# Shaping an antibody against a DUF6883 protein

F47, an aromatic helix residue, lies amid a largely charged site on the target, a DUF6883 domain-containing protein from Phenylobacterium sp., whose sequence is: MRLPKGELAIVDDRKVIDYLLSSTHPIGRHKAQVFKSALGLTAEGAFFFKDELRRAAIEGEAEITGQDAYGVRFRIDFQLTLNSKTAVIRSAWLSPATDQPPVFLTAFVV

The binder is an antibody Fv that starts as: VH: EVQLVESGGGLVQPGGSLRLSCAASGFTFGVYYMHWVRQAPGKGLEWVASIIQGNGRISYADSVKGRFTISADTSKNTAYLQMNSLRAEDTAVYYCARHGYRAGGDSTSSIGFAYWGQGTLVTVSS VL: DIQMTQSPSSLSASVGDRVTITCRASQSISDYLAWYQQKPGKAPKLLIYSASTLQSGVPSRFSGSRSGTDFTLTISSLQPEDFATYYCQQSQRYPTWTFGQGTKVEIK

All structures and binding effects here are predicted rather than measured, and could be mistaken. Binder residues carry H: (heavy chain) or L: (light chain), while target residues have no prefix. Numbering runs sequentially along each chain. Each step alters the parent sequence, the best design so far.

## H:V31L/H:Y32K

Would this variant be expected to bind more weakly than the parent sequence, or more strongly? Much more weakly, most likely.

In the parent's CDR-H1, H:V31 rests against E44, G45 and L82, while H:Y32 hydrogen-bonds to E44. Lysine might seem to suit that acid, but the variant has no reliable modelled pose.

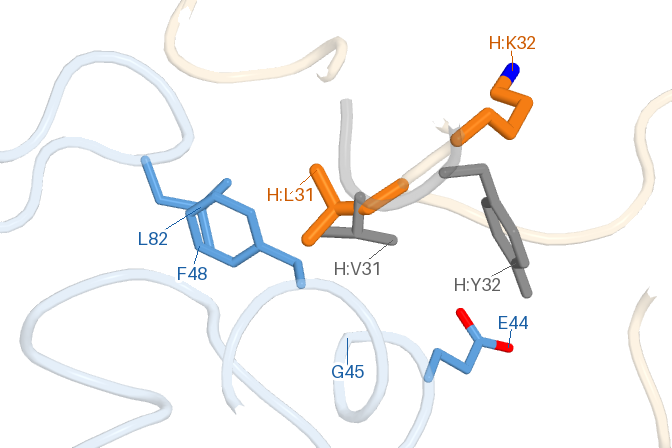
H:V31L/H:Y32K beside E44, G45 and L82, with old side chains gray, new ones orange and target residues blue. The close-ups each come from a single predicted structure, whose polar contacts are dashed; the discussion ignores those that don't recur across predictions.

## H:G30S/H:N55Y

Does this variant outperform the parent sequence in predicted binding? No, it falls far short.

H:G30 only grazes L82, but H:N55 in CDR-H2 lies against F48 and hydrogen-bonds to E52. No convincing pose emerges, perhaps because tyrosine is too bulky for that space.

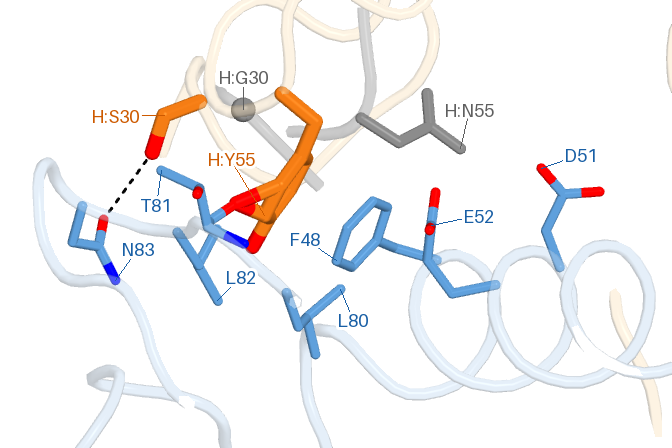
H:N55Y/H:G30S with F48, E52 and L82.

## H:G30P/H:G54V/H:Y101P

Are these substitutions tolerated without loss of predicted affinity? No, the loss is large.

Both glycines skim L82, and H:Y101 in CDR-H3 hydrogen-bonds to the backbone of A43 and E44. The variant cannot be placed confidently. Proline and valine may restrict the shapes these loops can take.

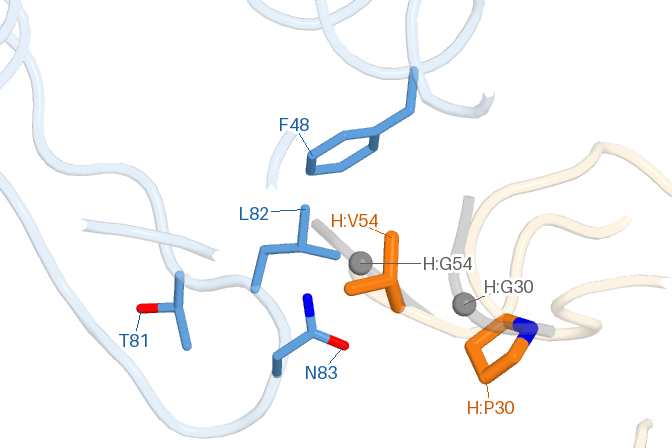
H:G54V/H:G30P with F48, T81, L82 and N83.

## H:G54L/H:S109N

Should this pair weaken or strengthen binding? It is predicted to weaken it sharply.

H:G54 lightly touches F48, T81 and L82, and H:S109 hydrogen-bonds to D13 through both backbone and side chain. Either larger residue could crowd its neighbours, though there is no dependable pose to check.

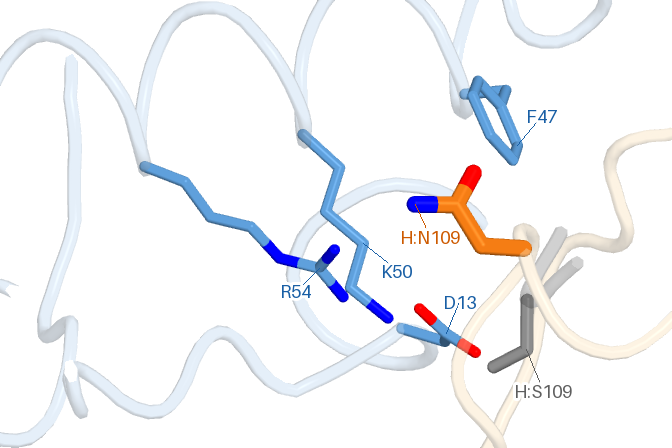
H:S109N overlaid on the parent's pose, with D13, F47 and K50.

## H:G54K/H:S110K

Is this variant predicted to bind better than the parent sequence? No, it does far worse.

H:G54 and H:S110 brush F48 and F47, respectively. Long, charged lysines plausibly fit poorly beside those rings, and the model finds no trustworthy arrangement.

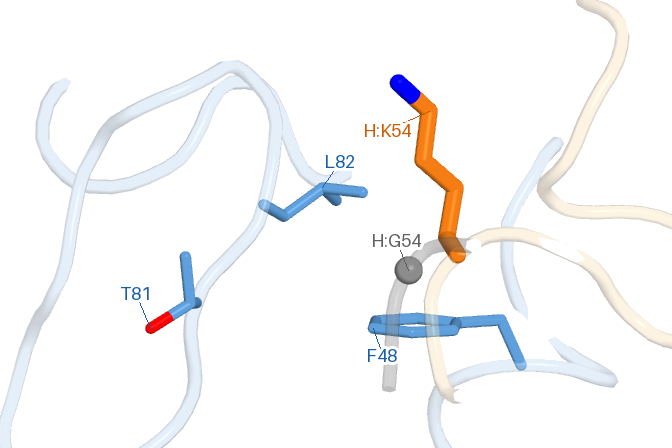
H:G54K with F48, T81 and L82.

## H:T28N/H:V31D

Does predicted affinity survive these substitutions? No, it drops steeply.

In the parent, H:T28 hydrogen-bonds to E44 and H:V31 lies against it. An aspartate might repel that glutamate, but the new pose is too uncertain to tell.

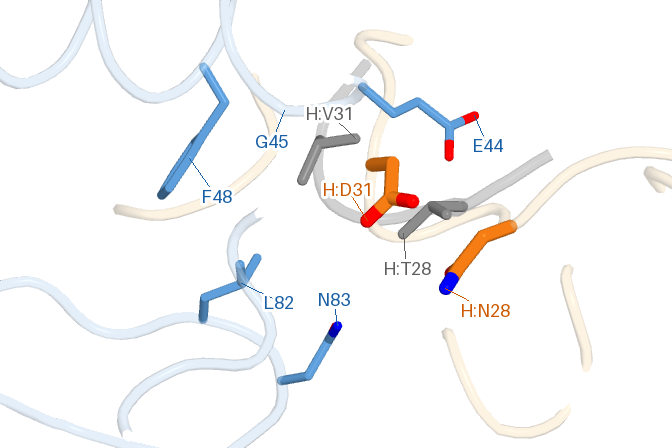
H:V31D/H:T28N overlaid on the parent's pose, with E44, G45 and L82.

## H:G54Y/H:Y101G/H:S109T

Would modelled binding be weaker or stronger? Far weaker, most likely.

This step puts a ring at H:G54 near F48, removes the one covering A43 and E44, and adds a branch where H:S109 bonds to D13. Any of these could explain why no credible pose remains.

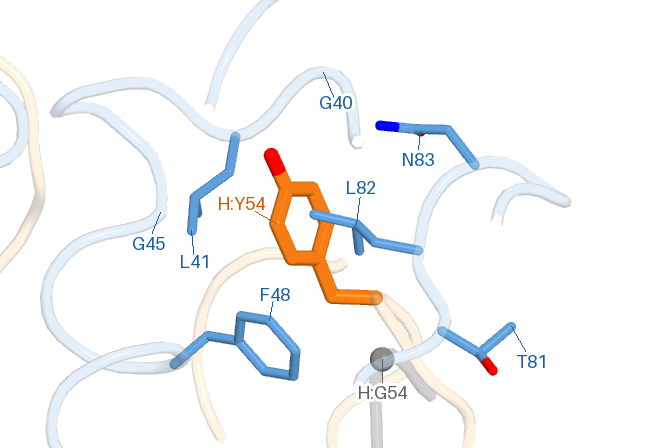
H:G54Y with G45, F48 and L82.

## H:T28M/H:V31A/H:S110V

Does this variant outperform the parent sequence? No, they are predicted to bind alike, and the parent stays.

H:M28 keeps the backbone hydrogen bond to E44 and replaces the side-chain bond with packing. H:A31 meets F48 instead of E44, G45 and L82, and H:V110 makes no lasting contact. The pose shifts: H:Y33 loses its bond to D51, while H:Y101 reaches F47 and H:S107 bonds to K50. Gains and losses appear to cancel.

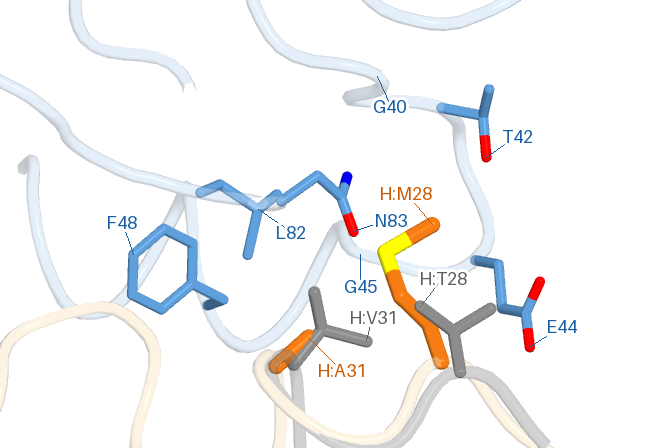
H:V31A/H:T28M with E44, G45, F48 and L82.

## H:N55Q/H:R57K

Is this pair tolerated without a cost in affinity? No, the predicted cost is large.

H:N55 bonds to E52, and H:R57 forms a salt bridge with D51 while lying along R55. Both substitutions are conservative, yet no reliable pose results, suggesting that reach and geometry matter here.

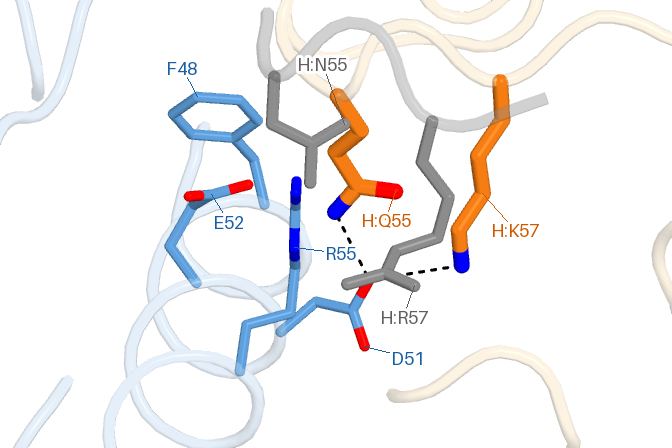
H:N55Q/H:R57K with F48, D51, E52 and R55.

## H:V31Y/H:R57Q/H:R102Y

Would this variant bind more weakly or more strongly? Much more weakly, by prediction.

Glutamine cannot keep the salt bridge from H:R57 to D51, and tyrosine may overfill the space H:V31 occupies beside G45. H:R102 only skims I17 in the parent. The variant's placement is unresolved.

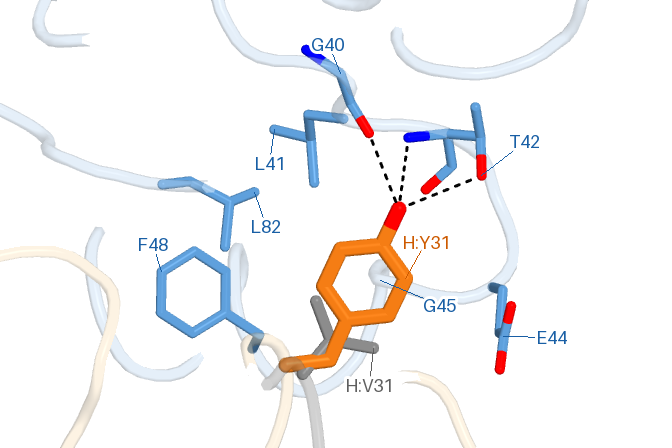
H:V31Y with E44, G45, F48 and L82.

## H:I111S/L:S28P

Does this variant outperform the parent sequence in predicted binding? Yes, by a wide margin, and both substitutions are carried forward.

Neither original residue contacts the target consistently. Now H:S111 in CDR-H3 nestles against F47, and L:P28 in CDR-L1 against L8. L:Y32 engages R54 and the A9 backbone, and H:G54 forms a hydrogen bond with N83, backbone to backbone. H:R57 trades D51 for E52, and H:Y101 loses its bond to E44. Drawing in the light chain may explain the gain, but neither substitution can be credited alone.

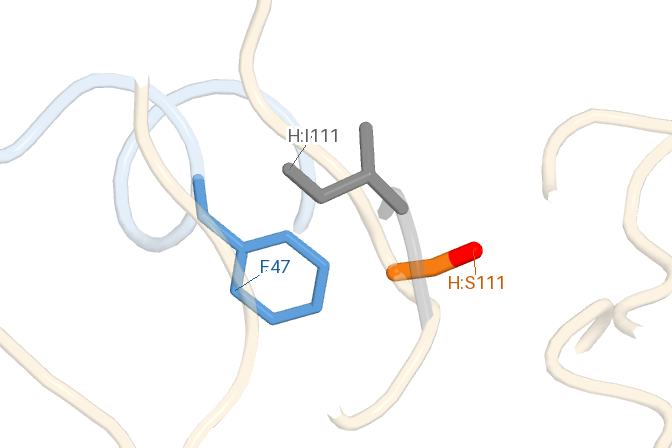
H:I111S beside F47, with the old binder overlaid on the new pose.

## H:G30L/H:R57E/L:P28W

Are these substitutions tolerated with predicted affinity intact? No, much of it is lost.

Glutamate at H:57 could complement R55, but it would also face E52, the arginine's salt-bridge partner. Leucine and tryptophan add bulk near L82 and L8, respectively. No firm pose shows which change matters.

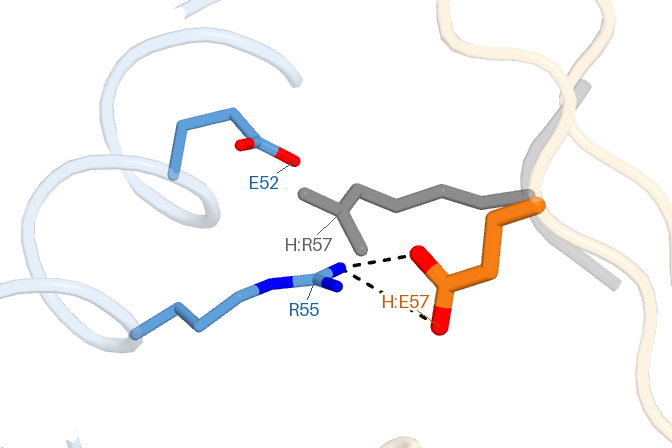
H:R57E with E52 and R55.

## H:Y33W/H:G105S/H:S109G

Is weaker or stronger binding expected? Far weaker.

H:W33 keeps the hydrogen bond to D51 but loses the tyrosine's packing against F47 and D51. H:G109 retains only a backbone bond to D13, giving up K50 and F47, and H:S105 loses a faint touch on D18. The light chain also releases L8 and A9. Thinner coverage of F47 may contribute.

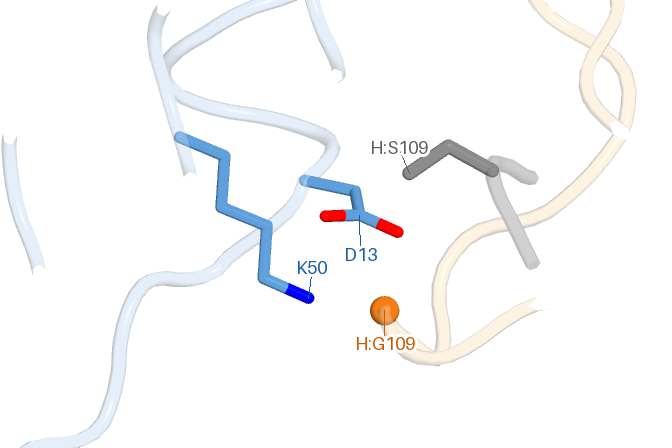
H:S109G with D13 and K50, the old binder overlaid on the new pose.

## H:Y32W/H:G54S/L:R93K

Does this variant beat the parent sequence in computed binding? No, it trails far behind.

H:W32 still touches E44 but loses the tyrosine's hydrogen bond. H:S54 leans on F48 instead of bonding to N83, and L:K93 grazes L8 rather than E7, R54 and I58. The pose shifts, separating H:Y101 from A43 and E44, and L:P28 from L8. A new salt bridge from H:R102 to D18 apparently cannot compensate.

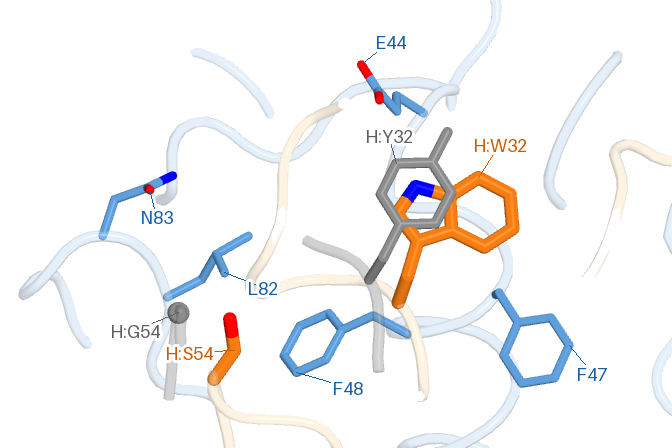
H:G54S/H:Y32W with E44, F48 and N83.

## H:Y33H/H:H99Y/L:Q92E

Can the binder take these substitutions without losing predicted affinity? No, it loses a great deal.

H:Y33 and H:H99 both press against F47, and the backbone of L:Q92 in CDR-L3 bonds to R54. Changing both rings may spoil the fit around F47, though no dependable pose confirms this.

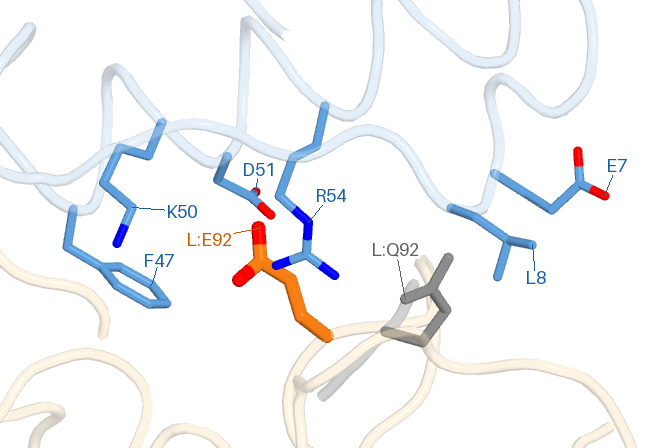
L:Q92E overlaid on the parent's pose, with E7, D51 and R54.

## H:Y101N/L:S91E/L:Y94A

Would this variant be expected to bind more weakly than the parent sequence, or more strongly? More strongly, most likely, so all three substitutions are kept.

H:N101 exchanges packing on A43 and E44 for a hydrogen bond to the E44 backbone. L:E91 just reaches R54, possibly with some charge attraction, while L:A94 keeps little of the tyrosine's contact with R55. H:R102 gains packing against I17 and a salt bridge with D18, H:N55 switches from E52 to the T81 backbone, and H:S109 loses its backbone bond to D13. The benefit may lie in this wider rearrangement.

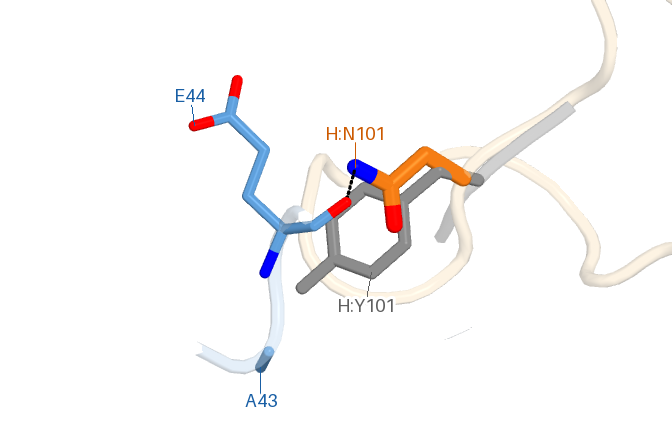
H:Y101N with A43 and E44.

## The resulting design

The best design combines H:Y101N/H:I111S with L:S28P/L:S91E/L:Y94A. It is predicted to bind far better than the start, with moderate confidence in its modelled interface.

Its sequence is: VH: EVQLVESGGGLVQPGGSLRLSCAASGFTFGVYYMHWVRQAPGKGLEWVASIIQGNGRISYADSVKGRFTISADTSKNTAYLQMNSLRAEDTAVYYCARHGNRAGGDSTSSSGFAYWGQGTLVTVSS VL: DIQMTQSPSSLSASVGDRVTITCRASQPISDYLAWYQQKPGKAPKLLIYSASTLQSGVPSRFSGSRSGTDFTLTISSLQPEDFATYYCQQEQRAPTWTFGQGTKVEIK

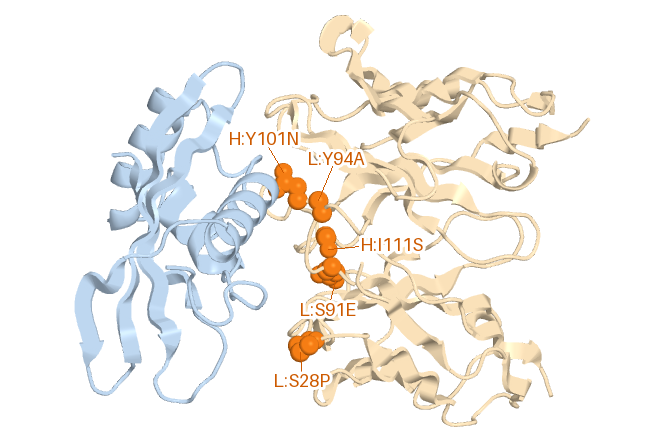
The final complex, with the target pale blue, the binder pale orange and side chains that differ from the start as orange spheres.

## What this target wants

The predictions favor snug packing around F47 and F48, ringed by polar contacts. The rings of H:Y33 and H:H99 cover F47, while H:I52 and H:N55 cover F48. E44 suits a small nonpolar residue at H:31, tyrosine at H:32 and a hydrogen-bond donor such as asparagine at H:101. Arginines at H:57 and H:102 pair with E52 and D18.

They also favor a small serine at H:111 together with an engaged light chain: proline at L:28 against L8, and L:Y32 and L:Q92 hydrogen-bonding to R54 and the target backbone.

Changes to avoid include any side chain at H:54, replacements for H:G30, H:N55 or H:R57, bulk or charge at H:31, and different rings at H:32 or H:33. Every such variant fares far worse in prediction, but each carries other substitutions too, so these cautions are inferences.